# An antibody Fv against DNA polymerase III subunit chi

The target is DNA polymerase III subunit chi from a Gammaproteobacteria bacterium.

Target sequence: MPRVDFYVTKNSTPQFALSTACRIAEKAFSAGHRIHIHMNNETDCEKLDALLWTFRDRSFIPHEISPVPIADCPVTISSEKSPDMTSGHTDMLVNVSDHQPENFKQFQRIAEIIDSHPDSIVAGRERYRFYRESGLDPQHHDVSSA

Starting Fv, numbered sequentially along each chain: VH: QVQLVQSGAEVKKPGSSVKVSCKASGGSVSTSHISWVRQAPGQGLEWMGWILAFAGLTNYAQKFQGRVIITADESSNTAYMELNSLKSEDTAVYYCAKPSFRYVREGGKYDYELKVIWGQGTMVTVSS VL: DIVLTQTPLSLPVSLGDQASISCRSSQSLLFGNGNTYLHWYLQKPGQSPKLLIYKVSDRQSGVPDRFSGSGSGTDFTLKISRVEAEDLGVYFCSQLAPGYPQTFGAGTKLELK

A model of the two together, with the target as the first chain:
């Protein structure tokens, strides 16, 4: 069963939630982990892809948009609702979407990124309750800018 | 498939400003890195800066810091470069460009592929 | 800022000649991620520049194999094994890495004697 951490961002801009996901991905990659990042839609996948190239000067996180594992790429990004990552990217799921990950048990860790938009907060509370009803003990982290 | 189409030639007086547009088709300006590069007649290429519009990120060449403003309008899928306090030395062709990096694998190493799309250029003439 | 110095600035040739263009960087272009971000562009008269070679030696699609790039660290070379009329123009070396300021060399004009 995964360890679940909620990262509640106090900055109301969508860009801050994306940069939080980039920071988590960088930390996981530096620790040698293989991870999947889940976005709401294809446009949001493109935003994260672009931001990962420019997020930190001179250091790049190898990444690709793919709903399936890639053996030689440590970070995959998709908007696929039920990705099967069991052959690769199961160290962490970073969930930037408003969706409950249906196949969440395949992951060792889940990082839930919650922005300050009312719809995201409501969806995040539903996922928090779902994890608790599933027998997990999600942790909560308030994240501030800078 | 991706194309960048720039606004037409301009003639400006010293001390004025110019704003050159760069409209994308087949791709999104908002999620793309858009660069601006100029070339004075008979001279080399000078990088001016880039923008990543959805993220509100810009980077300007030191030479143009304080005179150049790069922006984008997501609804029209158009990037802009504004150069202020024009001098005769600013007479040049101004290009927008879209460099794109993609990770590839090579013998168990992380590597990259680079592609660059250029606009057709916009001549800006600064004369009294 | 990274400064790129190209030599020569003008390279007169006859068709069929071999041509060689040098680019020297003020700093190593081998970054901490193990990648080298040195590229070559060709600009023909009245046209936008076109990427010819990226990553020191990798030819863009459609670029003939008579073009080759080599070098490492601070010293790079573009060679044309047999110059054809379509190869005439100005060649620029460039440093371009993601999220980093781009720089260009001054250019080398490849022209007929």
């Amino acid at each position: 069963m995964p360890r679940v951490d909620f990262y509640v961002t106090k900055n109301s801009t969508p860009q801050f939630a994306l940069s939080t996901a980039c920071r988590i991905a960088e930390k996981a990659f530096s620790a040698g982990h293989r991870i999947h990042i889940h976005m709401n839609n294809e446009t949001d996948c493109e935003k994260l892809d672009a931001l990962l190239w420019t997020f930190r000067d001179r250091s790049f996180i190898p990444h690709e948009i793919s709903p399936v594992p890639i053996a030689d790429c440590p970070v995959t990004i998709s908007s696929e609702k039920s990705p099967d990552m069991t052959s690769g990217h199961t160290d962490m799921l970073v969930n930037v979407s408003d969706h409950q990950p249906e196949n969440f048990k395949q992951f060792q860790r889940i990082a839930e990124i919650i922005d300050s938009h009312p719809d995201s907060i409501v969806a995040g509370r539903e996922r928090y309750r779902f994890y608790r009803e599933s027998g997990l003990d999600p942790q909560h982290h308030d994240v501030s800018s800078a | 498939q991706v194309q960048l189409v720039q606004s037409g030639a301009e003639v400006k007086k010293p001390g004025s400003s110019v704003k050159v547009s760069c409209k994308a088709s087949g791709g999104s300006v908002s999620t793309s890195h858009i660069s601006w590069v100029r070339q004075a007649p008979g001279q080399g290429l000078e990088w001016m800066g880039w923008i990543l519009a959805f993220a509100g990120l810009t980077n300007y060449a030191q030479k143009f810091q304080g005179r150049v403003i790069i922006t984008a309008d997501e609804s029209s899928n158009t990037a802009y470069m504004e150069l202020n306090s024009l001098k005769s030395e600013d007479t040049a062709v101004y290009y927008c460009a879209k460099p794109s990096f993609r990770y590839v694998r090579e013998g168990g190493k992380y590597d990259y592929e680079l592609k660059v799309i250029w606009g057709q250029g916009t001549m800006v003439t600064v004369s009294s | 800022d990274i400064v790129l110095t190209q030599t020569p600035l003008s390279l007169p040739v006859s068709l069929g000649d071999q041509a060689s263009i040098s680019c020297r960087s003020s700093q190593s272009l081998l970054f901490g991620n193990g990648n080298t971000y040195l590229h070559w562009y060709l600009q023909k008269p009245g046209q936008s520049p076109k990427l010819l070679i990226y990553k020191v030696s990798d030819r863009q699609s459609g670029v003939p194999d008579r073009f080759s790039g080599s070098g490492s660290g601070t010293d790079f070379t573009l060679k044309i094994s047999r110059v054809e009329a379509e190869d005439l123009g100005v060649y620029f070396c460039s440093q371009l890495a993601p999220g980093y300021p781009q720089t260009f060399g001054a250019g080398t004009k490849l022209e007929l004697k």

All structures and outcomes here are computed predictions about the interface, and none is measured.

## Heavy F54L and light G99N

For the heavy F54L, light G99N mutant, predicted affinity falls sharply relative to the starting design, our first reference. Heavy Phe54 in CDR-H2 rests against target Leu18 and Lys47, with a backbone hydrogen bond to Gln15, while light Gly99 in CDR-L3 grazes target Thr54. The mutant cannot be placed reliably on the target, so neither change can be singled out. Both are dropped.

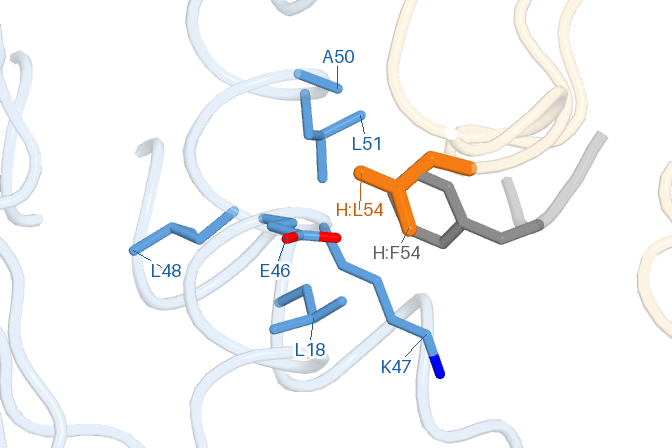
Heavy F54L overlaid on the reference pose near target Leu18, Lys47 and Leu51, with the old side chain gray, the new one orange and target residues blue. Each close-up shows one of several predicted models, with close polar atoms joined by dashes; some don't hold up in repeat predictions, and the text doesn't count them.

## Light P98R

With light P98R in place, modelled binding is far weaker than for the reference. Light Pro98 in CDR-L3 lies against target Trp53, and the arginine mutant has no dependable binding geometry. A long, charged side chain probably substitutes poorly for a compact ring that both restrains the loop and meets the tryptophan. Proline stays.

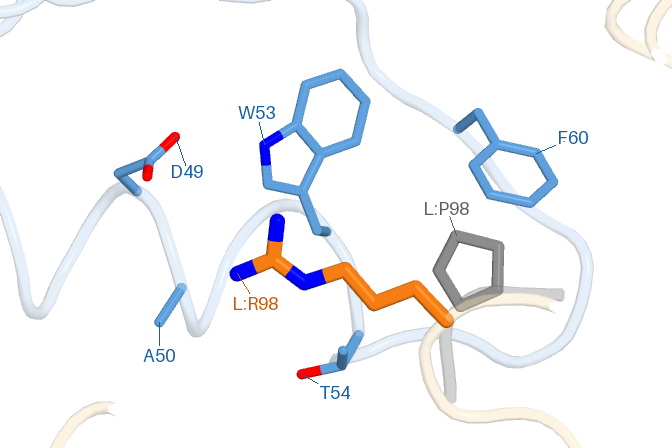
Light P98R near target Trp53, Thr54 and Phe60.

## Light Y100E

Our model estimates that light Y100E leaves binding about unchanged. Light Tyr100 in CDR-L3 contacts target Asp57 and Arg58 and hydrogen-bonds to the latter. Glutamate still touches Arg58, forming a salt bridge with it and a hydrogen bond to its backbone, but also brings negative charge close to Asp57. Attraction and repulsion may cancel. The reference keeps tyrosine.

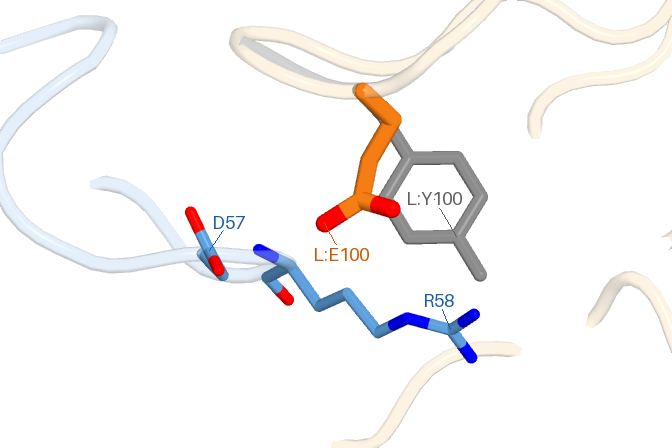
Light Y100E beside target Asp57 and Arg58.

## Heavy F54Y and R102K

Heavy F54Y with R102K hurts predicted binding badly. The first change adds a hydroxyl to the ring lying against target Leu18 and Lys47. The second shortens a basic CDR-H3 residue that only brushes target Trp53. No trustworthy complex emerges, so contacts cannot apportion the loss, and neither change is kept.

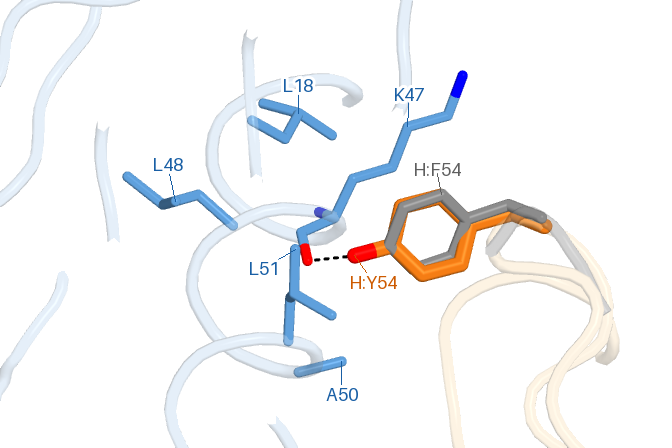
Heavy F54Y among target Leu18, Lys47, Ala50 and Leu51.

## Heavy T31S and K115R

Heavy T31S with K115R is predicted to reduce affinity compared with the reference. Heavy Thr31 in CDR-H1 sits against target Glu46 and Lys47; serine keeps the Lys47 contact and hydrogen-bonds to Glu46. Heavy position 115 in CDR-H3 has no consistent target contact with either side chain.

Elsewhere, heavy Phe54 gains packing against target Gln15, but heavy Arg105 and Tyr110 lose theirs against target Asp72 and Pro62, respectively. A shift in CDR-H3 may be the cost. The reference stands.

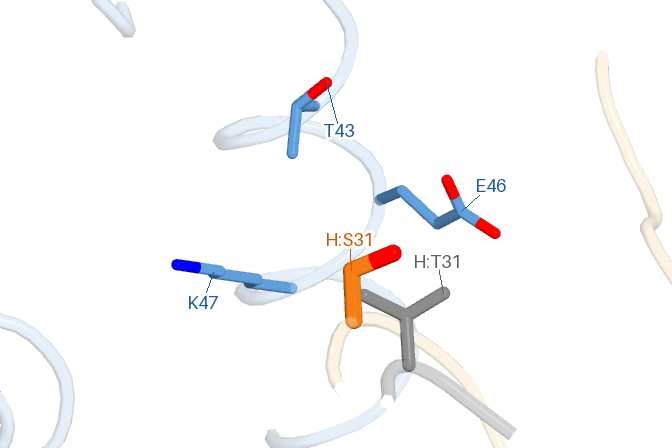
Heavy T31S near target Thr43, Glu46 and Lys47.

## Heavy T31Y and R105F

For the heavy T31Y, R105F mutant, computed affinity falls far below the reference. Tyrosine puts a large ring where heavy Thr31 meets target Glu46 and Lys47, and phenylalanine cannot make the salt bridge between heavy Arg105 in CDR-H3 and target Asp72. Either could matter, but the mutant's placement is too uncertain to tell. Both are discarded.

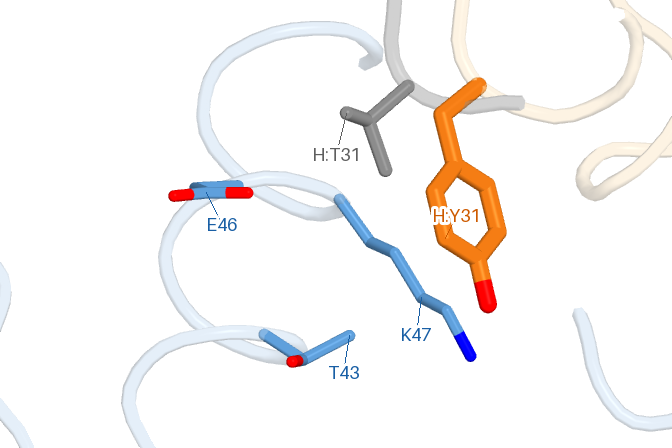
Heavy T31Y near target Thr43, Glu46 and Lys47.

## Heavy H33Q and D111S

With heavy H33Q and D111S in place, predicted binding is stronger than for the reference. Heavy His33 in CDR-H1 leans on target Ala50 and Thr54, whereas glutamine only skims Thr54. Heavy Asp111 in CDR-H3 has no lasting target contact, and serine just reaches target Phe60. These sparse contacts do not explain the gain. The mutant becomes the reference, carrying both changes forward.

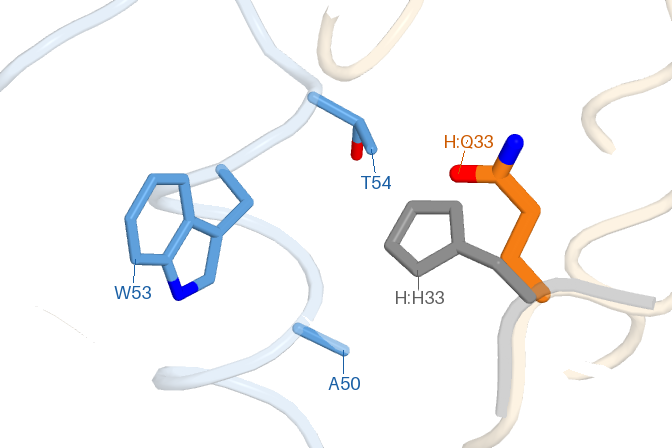
Heavy H33Q beside target Ala50, Trp53 and Thr54.

## Heavy Y103T

Our model estimates that heavy Y103T boosts binding. In the reference, heavy Tyr103 in CDR-H3 lies against target Phe60, Pro62 and His63. Threonine keeps Pro62, reaches Cys73 and hydrogen-bonds to the His63 backbone. Its short side chain seems to hold a hydroxyl at a suitable distance from the target's main chain.

Nearby, heavy Tyr110 gains contact with target Asp72, and heavy Arg105 hydrogen-bonds to the target Ala71 backbone, although it also approaches the like charge of target Arg34. Y103T joins the reference.

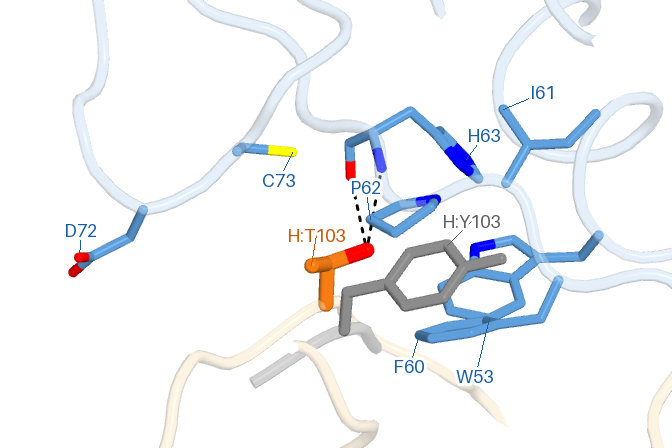
Heavy Y103T with target Phe60, Pro62, His63 and Cys73.

## Heavy F101P

Evaluated next, heavy F101P severely hurts modelled binding. Heavy Phe101 in CDR-H3 holds target Trp53 through both packing and a backbone hydrogen bond. Proline still touches the tryptophan, but the bond is gone, plausibly because proline lacks an amide hydrogen and constrains the loop.

Heavy Thr103 also loses target Cys73, and heavy Arg105 loses its bond to target Ala71, while heavy Phe54 gains contact with target Leu18. Phenylalanine stays.

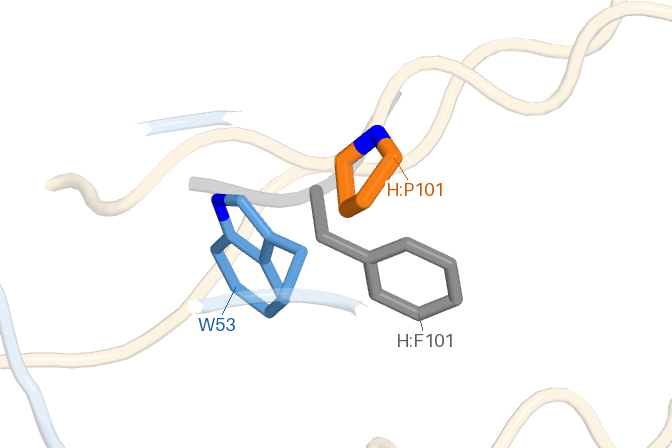
Heavy F101P beside target Trp53.

## Heavy F54Y and S111H

Heavy F54Y with S111H is predicted to reduce affinity greatly. Heavy Tyr54 touches target Lys47, Ala50 and Leu51 and hydrogen-bonds to target Thr54, but lacks phenylalanine's backbone bond to Gln15. Heavy His111, like serine, hardly reaches target Phe60.

Heavy Leu52 loses target Ala50 and heavy Thr103 loses target Cys73, although heavy Arg105 moves clear of target Arg34. The added hydroxyl may reposition CDR-H2, but neither F54Y mutant isolates that change. The reference is unchanged.

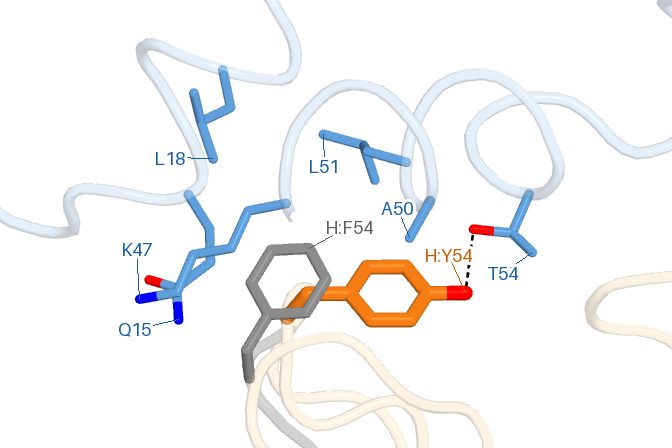
Heavy F54Y with target Gln15, Lys47, Ala50, Leu51 and Thr54.

## Heavy F101N and R105K

For the heavy F101N, R105K mutant, expected affinity falls relative to the reference. Heavy Asn101 touches target Trp53 without the backbone hydrogen bond, and heavy Tyr112 now meets that tryptophan too. Heavy Lys105 stays against target Asp72 and avoids Arg34, but loses the bond to the Ala71 backbone. The missing hydrogen bonds may outweigh the gains. Neither change is retained.

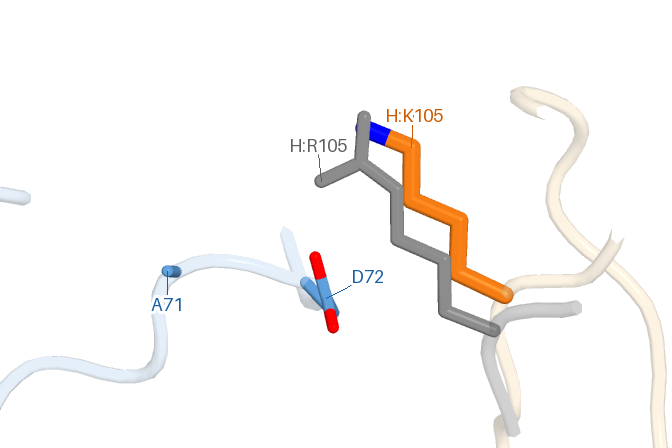
Heavy R105K beside target Ala71 and Asp72.

## Heavy T103F and light P98I

With heavy T103F and light P98I in place, computed binding is much weaker. Heavy Phe103 contacts target Pro62, Asp72 and Cys73, but has no hydroxyl for the His63 backbone. Light Ile98 keeps target Trp53 and adds a main-chain hydrogen bond with target Arg58.

Heavy Phe101 and Arg105 lose their bonds to target Trp53 and Ala71, respectively, and Arg105 also leaves target Arg34. This suggests a disturbed CDR-H3, though either change could contribute. Both are dropped.

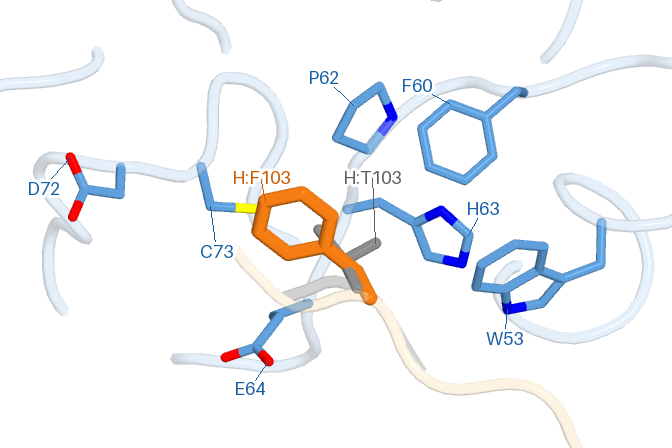
Heavy T103F with target Pro62, His63, Asp72 and Cys73.

## Heavy F54H and light N33S

Our model estimates that heavy F54H with light N33S greatly diminishes binding. Histidine puts a more polar ring where heavy Phe54 meets target Lys47. Serine shortens light Asn33 in CDR-L1, which touches target Phe60 and hydrogen-bonds to the Arg58 backbone. The prediction settles on no credible complex, so the new contacts are unknown. The reference stands.

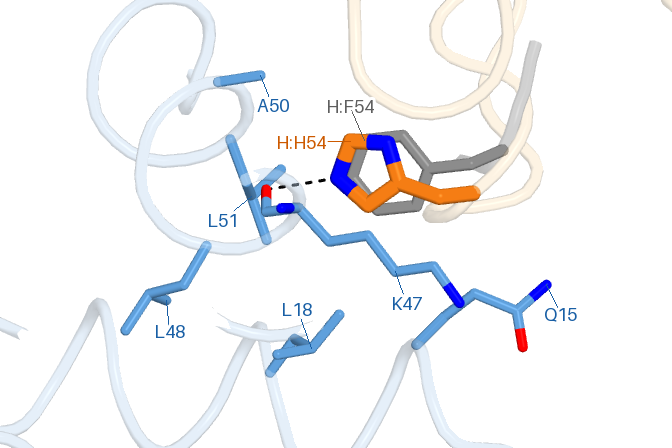
Heavy F54H near target Gln15, Leu18 and Lys47.

## Heavy L52S and Y110M

Heavy L52S with Y110M, when evaluated, hurts predicted binding severely. Heavy Leu52 in CDR-H2 covers target Ala50 and Thr54, while heavy Tyr110 in CDR-H3 spans target Phe29, Phe60, Pro62, Asp72 and Pro74. Giving up a hydrophobic side chain and a broad ring probably costs packing, although there is no reliable mutant complex to confirm it. Neither change is kept.

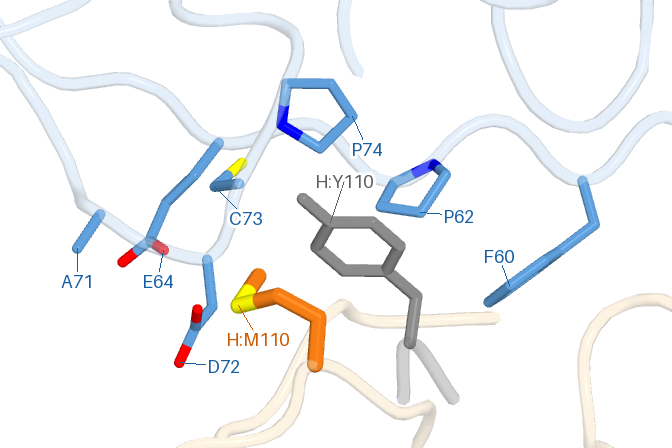
Heavy Y110M with target Phe60, Pro62, Asp72 and Pro74.

## Heavy Y110S and S111F

Heavy Y110S with S111F is predicted to reduce affinity steeply. The pair removes the widely engaged heavy Tyr110 ring and adds a ring next door, where heavy Ser111 only grazes target Phe60. The mutant's position on the target is unresolved, but the neighboring aromatic apparently does not compensate. Both changes are discarded.

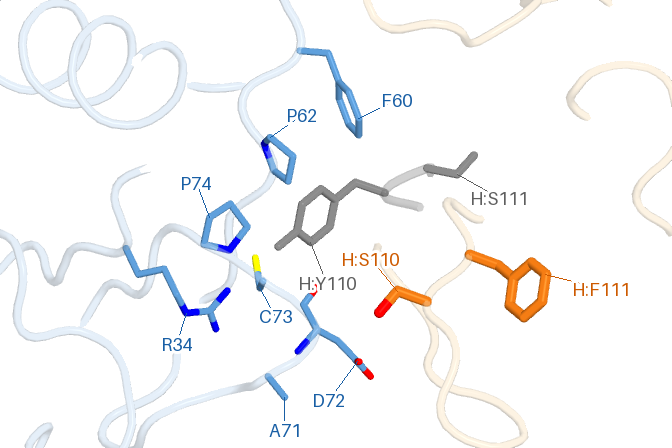
Heavy Y110S and S111F overlaid on the reference pose near target Phe60, Pro62, Asp72 and Pro74.

## Light N33W and G99N

For the light N33W, G99N mutant, predicted affinity rises relative to the reference. Light Trp33 gives up asparagine's bond to the target Arg58 backbone but reaches target Phe29 as well as Phe60, an aromatic patch likely to suit its indole. Light Asn99 lies against target Thr54, Arg56 and Asp57 and hydrogen-bonds to the Thr54 backbone, where glycine made only slight contact.

Light Pro98 and heavy Tyr110 gain hydrogen bonds to the backbones of target Arg58 and Asp72, respectively. Heavy Arg105 trades its bond to target Ala71 for packing there, loses its packing against Asp72 and moves away from Arg34.

Neither change is isolated, and G99N also appears in the poorly faring heavy F54L mutant, so the credit belongs to the pair. Both are kept.

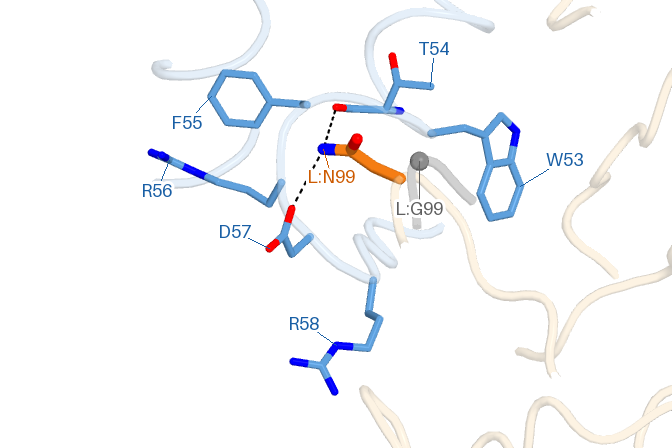
Light G99N with target Thr54, Arg56, Asp57 and Arg58.

## Heavy H33Q, Y103T and D111S with light N33W and G99N

This combination is the best design overall, and is predicted to bind far more strongly than the start, with a confidently modelled interface.

Final sequence: VH: QVQLVQSGAEVKKPGSSVKVSCKASGGSVSTSQISWVRQAPGQGLEWMGWILAFAGLTNYAQKFQGRVIITADESSNTAYMELNSLKSEDTAVYYCAKPSFRTVREGGKYSYELKVIWGQGTMVTVSS VL: DIVLTQTPLSLPVSLGDQASISCRSSQSLLFGWGNTYLHWYLQKPGQSPKLLIYKVSDRQSGVPDRFSGSGSGTDFTLKISRVEAEDLGVYFCSQLAPNYPQTFGAGTKLELK

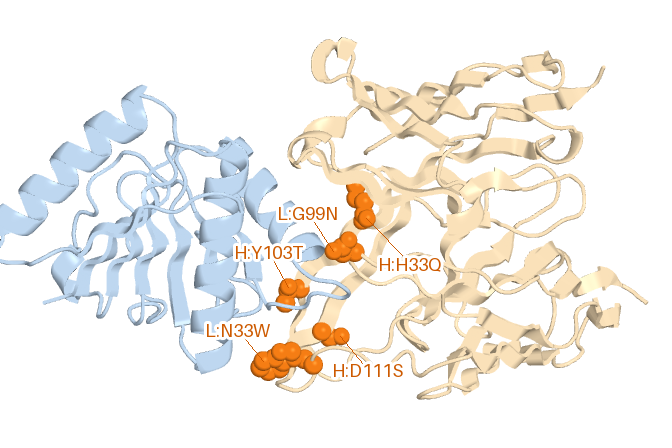
The whole final complex, with the target pale blue, the binder pale orange and side chains that differ from the start as orange spheres.

## What the predictions favor

The predictions favor packing against the target's aromatic and proline residues, supported by hydrogen bonds to its backbone. In CDR-H3, this means the broad ring of heavy Tyr110 over target Phe60, Pro62 and Pro74, and heavy Phe101 against target Trp53 with its backbone bond intact. Small, hydroxyl-bearing heavy Thr103 beside target His63 is the only gain traced to a single change. Heavy Arg105 supplies a salt bridge to target Asp72 in the final model.

Along the target helix from Glu46 to Thr54, the favored design keeps heavy Thr31 and the hydrophobic heavy Leu52 and Phe54. Heavy Gln33 and Ser111 are favored together, for reasons the contacts leave open. In the light chain, Pro98 suits target Trp53, and aromatic Trp33 with polar Asn99 extends the interface. Light Phe31, Ala97 and Tyr100 surround target Arg58, with glutamate tolerated at light position 100.

The predictions argue most directly against proline at heavy 101 and arginine at light 98. They also discourage replacing heavy Phe54, Arg105 or Tyr110, although that evidence comes entirely from paired changes.